Client: The target is a CarD family transcriptional regulator from Clostridia.

Target sequence: MFKQGDRISYPMHGAGYIETIEEKCFLNQKKSYYVLKFLEGNIRVNVPVEGAEKAGLRRIISRDEYNRVMETFKDFSDVDESSNWNRRNRENLEKMKSGNVFELAAVIKSLLKRETSKNLSSSDKKMLGTSMQILVSELALASNKKDEEVKKIITQML

Starting minibinder: MSERVRRAIERLERAYAEALPGKVPVHLEFDVEDDAGLVAAIRKEARRPLLFDITDEEIRRAFLGD

Folding the sequences together gives this model.
Amino acid sequence: MFKQGDRISYPMHGAGYIETIEEKCFLNQKKSYYVLKFLEGNIRVNVPVEGAEKAGLRRIISRDEYNRVMETFKDFSDVDESSNWNRRNRENLEKMKSGNVFELAAVIKSLLKRETSKNLSSSDKKMLGTSMQILVSELALASNKKDEEVKKIITQML
Amino acid sequence: MSERVRRAIERLERAYAEALPGKVPVHLEFDVEDDAGLVAAIRKEARRPLLFDITDEEIRRAFLGD
């Protein structure tokens, strides 16, 4: 159960907060909604209170979890470079949808390592940009750092 | 808000439900003051990589009159 002001993460959107909890009527059904607002963008997402966790809504990670995610960026030897593009793209998209910060970090590591030796496709560049922005927004909030600082730390580890 | 804009928002909401975990219906509200800004915000959201791959052509048609 979440409260107004809770700092949260929502799949594919990154870090945000619960702006309000309101009863709203959509399609002639009155339900309670978490009104989510994100650190970037001009969008509010209304998620039903009933089923919010099923939808992937969660609190932002702890400082300990931040440290563990950052530690995974110190070692790129675990990146699998043998898969074809279609398989990699499908697997990366599923990882991004999971809302799991370690899986999102794995997507970023895979794309960053590939970028050092090859030109990324237009699709890969968009995926890298999006996944980096999503992860960095949460990491920055969890560590009380600016987005730019966290992104610099990650890119310097390559 | 015009009927075309309403249909574009409803299409985005269906794409969210289809693409994101749990298939939970969500409703989108855009934080913009004028119609041009609203159209731009909807187009930006429709081009998000997840939605781009799934719904791009349908959003374009609803929105651009294709």

Consultant: All the structures and binding effects here are computed predictions, not measurements.

Client: What does L20I/L50I do to the binder?

Consultant: Both are loop residues. L20 rests against target Y10 and M12, while L50 grazes target M12, L93 and K97. The mutant is a predicted loss. I20 keeps target Y10 but trades M12 for P11 and A55, I50 meets only M12, and binder P21 leaves target P11. Branching nearer the backbone may fit these loops less well. The starting design remains our reference.

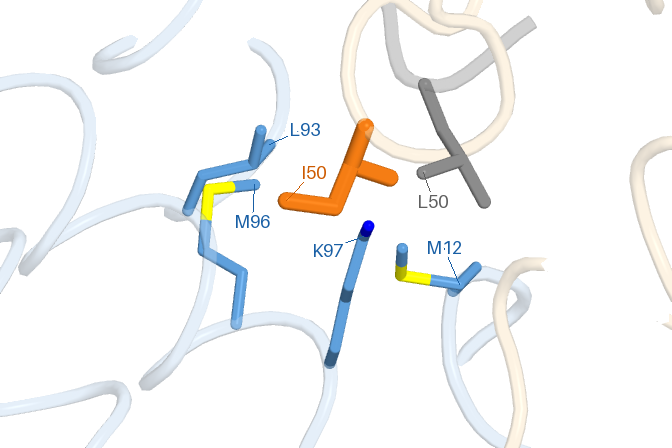
Binder edit L50I near target M12, L93, M96 and K97, with the old side chain gray, the new one orange and target residues blue. Throughout, dashed lines are the polar contacts of just the one model drawn; the text counts only contacts that most of the models share.

Client: And A41E?

Consultant: A41, in the binder's second helix, has no stable contact with the target. The edit is expected to help. Glutamate lies against target N42 and hydrogen-bonds to it, so the gain probably comes from reaching a polar partner that alanine cannot. This becomes the reference.

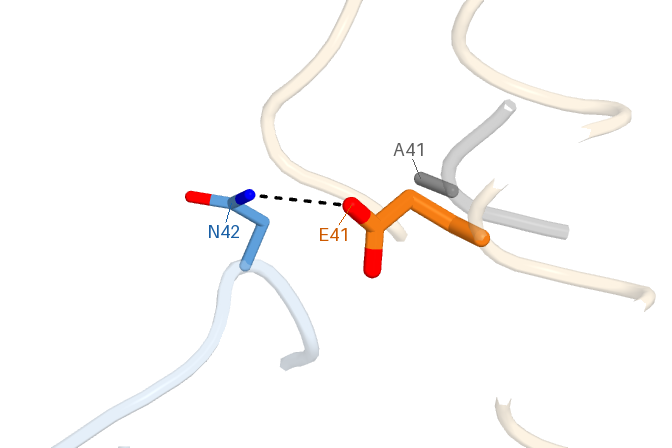
Binder edit A41E beside target N42.

Client: How about V24T/R48L/L50D?

Consultant: In the binder's loops, V24 touches target P48, K54 and A55. R48 hydrogen-bonds to the backbone of target M12 and leans on H13, and L50 is only loosely engaged. The mutant comes out behind in the prediction. T24 retains only target P48, L48 touches target M12 without the bond, and D50 has no lasting partner. Binder Y16 also loses its bond to target H13. Lost hydrogen bonds and reduced nonpolar contact could both contribute.

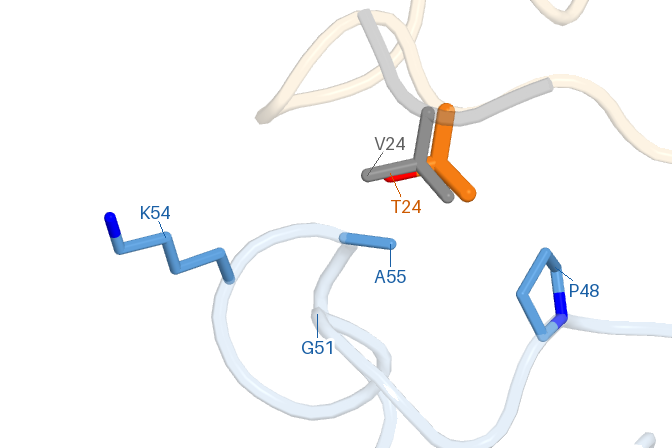
Binder edit V24T with target P48, G51, K54 and A55.

Client: What happens with Y16M/A19G/F52W?

Consultant: Y16, in the first helix, sits against target Y10 and H13 and hydrogen-bonds to the latter. Nearby A19 brushes target K97, and loop residue F52 skims target S123 and K126. The predicted loss is large, and the binder cannot be placed reliably. Removing the tyrosine ring, loosening the helix with glycine or adding tryptophan's bulk might each be responsible.

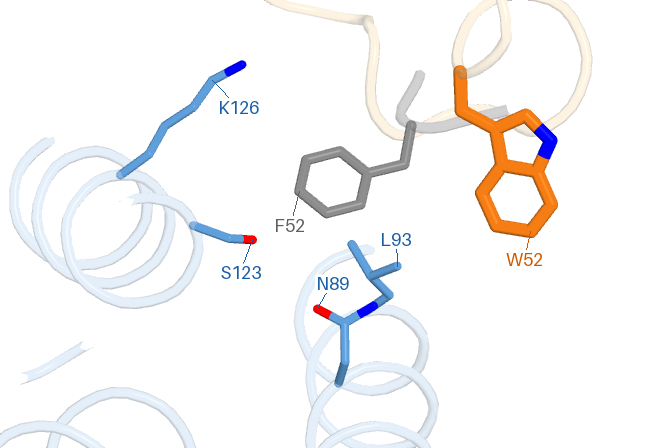
Binder edit F52W, overlaid on the reference pose, near target N89, L93, S123 and K126.

Client: What about D31E/R48N/T55D?

Consultant: All are in loops. D31 forms salt bridges with target K37 and R44 and a backbone bond with N42. R48 engages target M12 and H13, while T55 has no regular partner. This mutant is predicted to bind more tightly and becomes the reference. The longer E31 keeps its bonds and also lies along target R44, N48 preserves the bond to target M12, and D55 just reaches target K126. Binder Y16 adds contact with target M12, and binder L20 with target P11 and K97. The fit seems closer, though no single edit can take the credit.

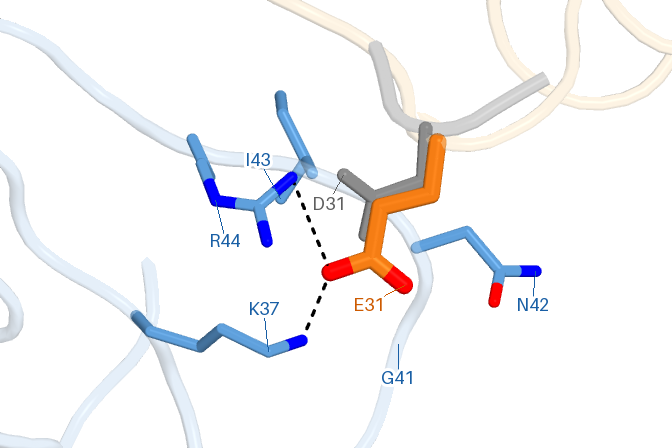
Binder edit D31E with target K37, N42 and R44.

Client: How does E45I/L50P fare?

Consultant: E45, in the second helix, hydrogen-bonds to target H13 and touches I43. L50 now nestles among target M12, M96 and K97. The calculation strongly disfavors the mutant. Neither new residue holds a target contact, and binder Y16 and L20 both lose target M12. Proline may distort the loop, but its effect is not separated from isoleucine's.

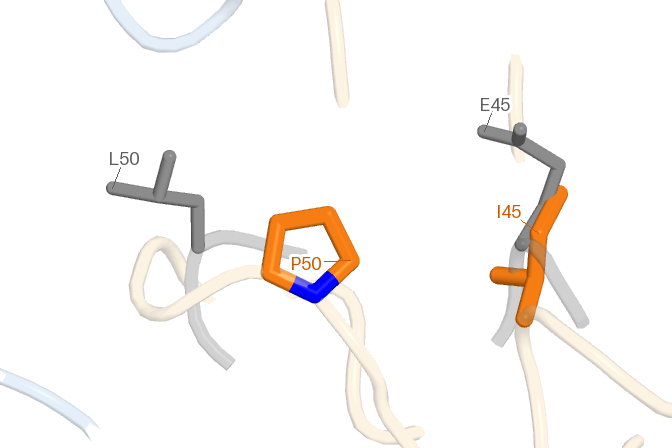
Binder edits L50P and E45I, with the old binder overlaid on the new pose and no target residue near enough to draw.

Client: And E31L/D56N?

Consultant: E31 pairs with target K37 and R44, and D56, in the third helix, with target K126. These edits are expected to hurt badly. No dependable arrangement emerges, so the reason is a guess: both remove a negative charge that faces positive target side chains.

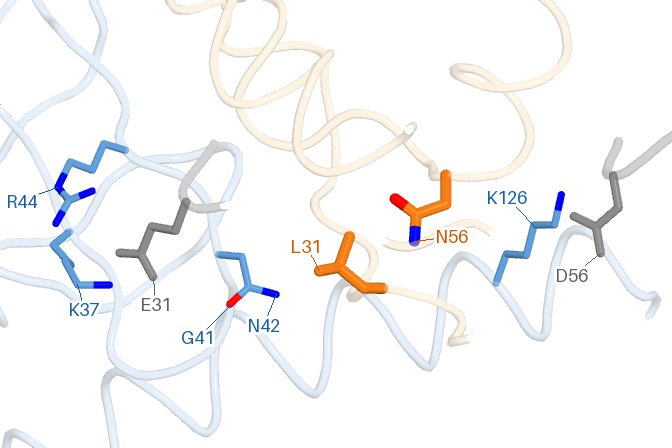
Binder edits E31L and D56N, overlaid on the reference pose, near target K37, N42, R44 and K126.

Client: What does Y16I/H27Y give?

Consultant: Y16 contacts target Y10 and M12 and bonds to H13. H27, on the binder's strand, makes backbone hydrogen bonds with target N46. The mutant falls far behind in the prediction. Y27 keeps those bonds, but I16 merely touches target H13, and binder L20, V24 and V26 shed contacts. The missing ring and hydroxyl at position 16 look like the likelier cause.

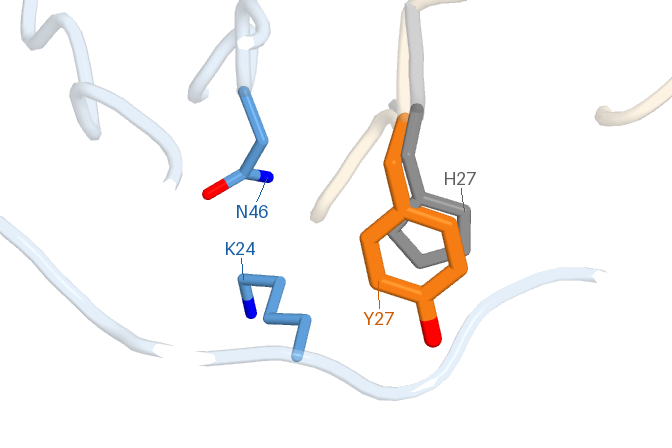
Binder edit H27Y beside target K24 and N46.

Client: What about Y16F/F30H/L51F?

Consultant: Y16 supplies that bond to target H13, strand residue F30 covers target I43, and loop residue L51 meets target M12. Binding is predicted to be much weaker, with no trustworthy placement to inspect. Phenylalanine lacks tyrosine's hydroxyl, histidine puts polarity against a nonpolar partner, and F51 adds bulk. Any of these could matter.

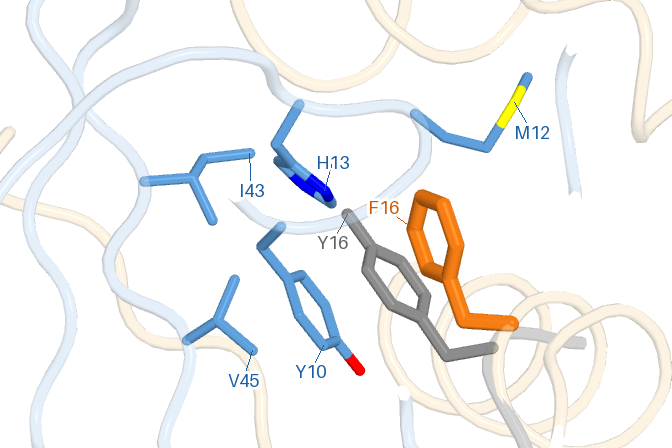
Binder edit Y16F with target Y10, M12 and H13.

Client: And A19S/N48Q/L51F?

Consultant: In the reference these all converge on target M12: A19 and L51 touch it, and N48 bonds to its backbone. The result is a large predicted loss. S19 only grazes target K97, Q48 bonds to target T130 instead, and F51 disengages. Binder Y16 and L20 also lose target M12. New contacts from binder P49 and F52 apparently cannot replace the enclosure of that methionine.

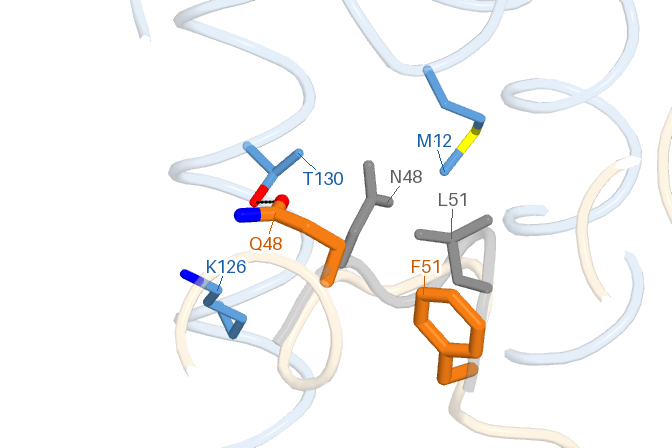
Binder edits N48Q and L51F with target M12, K126 and T130.

Client: What does A19L do alone?

Consultant: A19 sets its methyl group against target M12. Leucine is heavily disfavored by the calculation, and the binder's position becomes uncertain. Since leucine is also nonpolar, size is the likely problem, with little room where this helix meets the target.

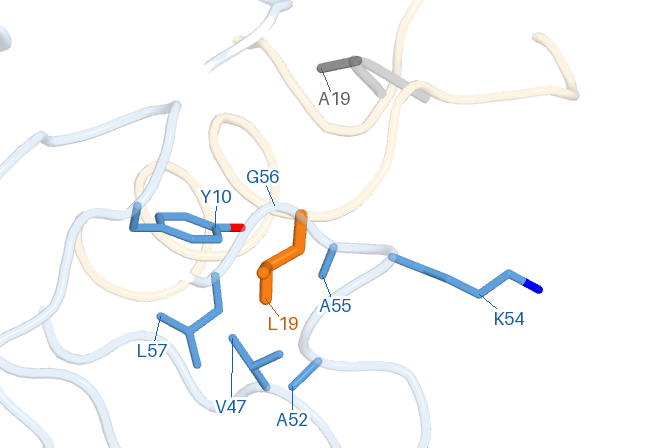
Binder edit A19L, overlaid on the reference pose, near target Y10, V47, A55 and L57.

Client: How about H27Y/I54G?

Consultant: H27 has its backbone bonds with target N46, and loop residue I54 has a backbone hydrogen bond with target K126. The mutant comes out ahead in the prediction and is the new reference. Those bonds persist, and Y27 settles against target F26 and Y33. Aromatic contact plausibly helps, though glycine may contribute too. This also supports blaming Y16I for the loss with Y16I/H27Y.

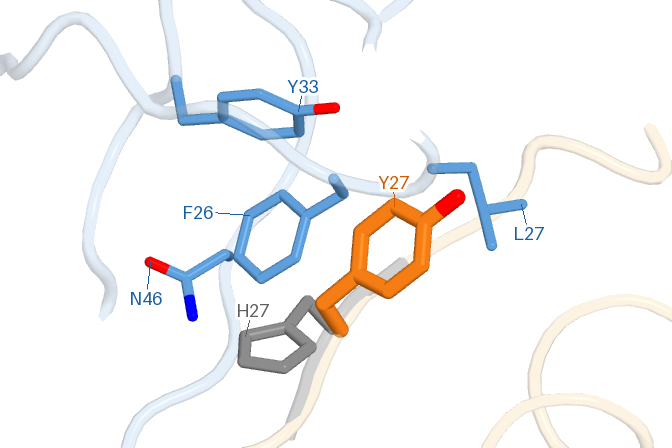
Binder edit H27Y with target F26, L27, Y33 and N46.

Client: What happens with E29N/E45D?

Consultant: E29, on the strand, forms a salt bridge with target K24, pairs backbones with R44 and hydrogen-bonds to N46. E45 reaches target H13 and I43. The predicted loss is severe, and the complex is too uncertain to read. Both side chains shorten, and position 29 loses its charge, which may undermine the strand's attachment.

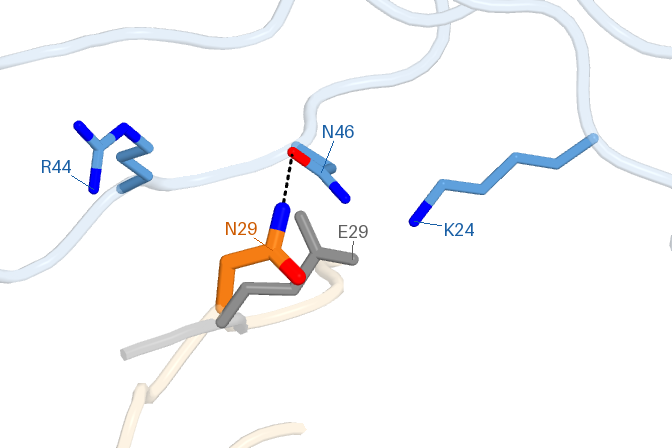
Binder edit E29N with target K24, R44 and N46.

Client: And Y27F/L28F?

Consultant: Y27 lies against target F26 and Y33, and its strand neighbor L28 against target I43 and V45. This mutant is predicted to bind more weakly. Both phenylalanines keep those partners, and F27 adds contact with target K24 and N46, so the local contacts don't explain it. Binder A19, E31 and V32 lose contacts, perhaps reflecting a shift in seating.

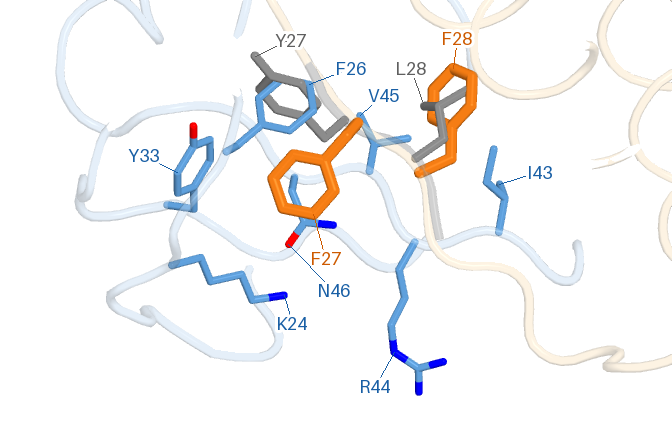
Binder edits Y27F and L28F with target F26, Y33, I43 and V45.

Client: What does E45A do?

Consultant: E45 bonds to target H13 and touches I43. The prediction is essentially unchanged, and the reference stays. Alanine reaches neither partner, while binder Y16 gains contact with target H13 and binder L20 loses target M12. The glutamate's contacts thus seem dispensable. That casts suspicion on L50P and E29N in the earlier pairs, although isoleucine or aspartate at 45 could do harm of its own.

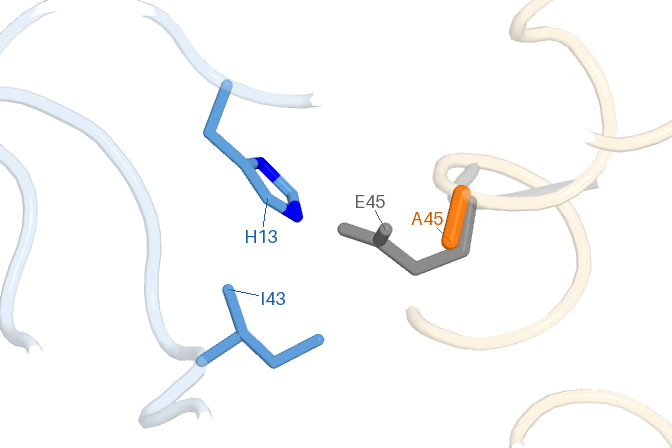
Binder edit E45A beside target H13 and I43.

Client: How does E45Y/L50F/L51M compare?

Consultant: E45 has those same partners, L50 touches target M12, M96 and K97, and L51 touches target M12. The combination is expected to hurt. Y45 keeps only target I43 and F50 only target M96. M51 still meets target M12, but binder L20 no longer does. Poorer coverage of that methionine is again a plausible cause.

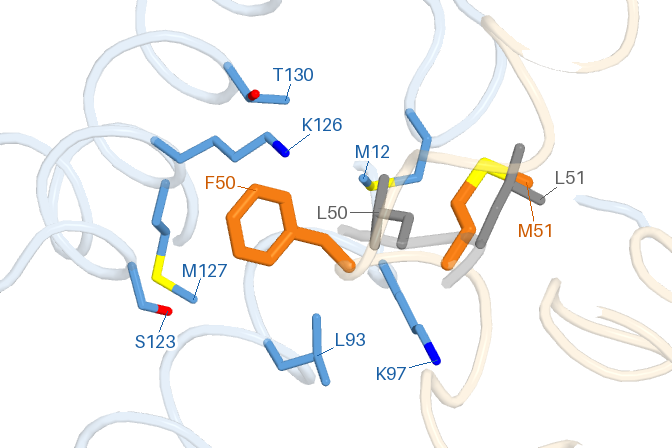
Binder edits L50F and L51M near target M12, L93, K97 and M127.

Client: Which design is best overall?

Consultant: The one carrying H27Y/D31E/A41E/R48N/I54G/T55D, a large predicted gain over the start, with a confidently modelled interface.

Final sequence: MSERVRRAIERLERAYAEALPGKVPVYLEFEVEDDAGLVAEIRKEARNPLLFDGDDEEIRRAFLGD

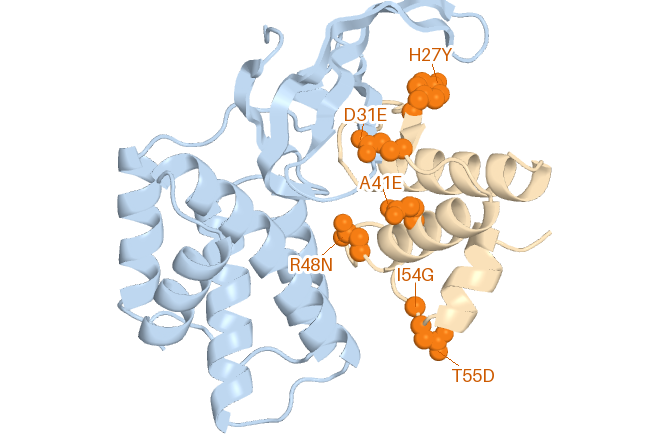
The whole final complex, with the target pale blue, the binder pale orange and side chains that differ from the start as orange spheres.

Client: What does this target want from a binder?

Consultant: The predictions favor a binder strand and adjoining loop whose backbone pairs with target N42, R44 and N46. Along it, they favor tyrosine at 27 against target F26 and Y33, and nonpolar L28 and F30 over target I43. Glutamates suit 29, facing target K24, and 31, facing target K37 and R44. Another at 41, reaching target N42, is the only gain traced to a single edit.

They also favor surrounding target M12 with binder Y16, a small A19 and leucines at 20, 50 and 51. Binder N48 bonds to that methionine's backbone, and Y16 to target H13. Binder position 45 tolerates alanine.

The calculation argues most directly against bulk at binder 19. From combined edits, and so less certainly, it disfavors replacing Y16, neutralizing 29 or 31, making 24 or 30 polar, and exchanging the loop leucines, even for other nonpolar residues.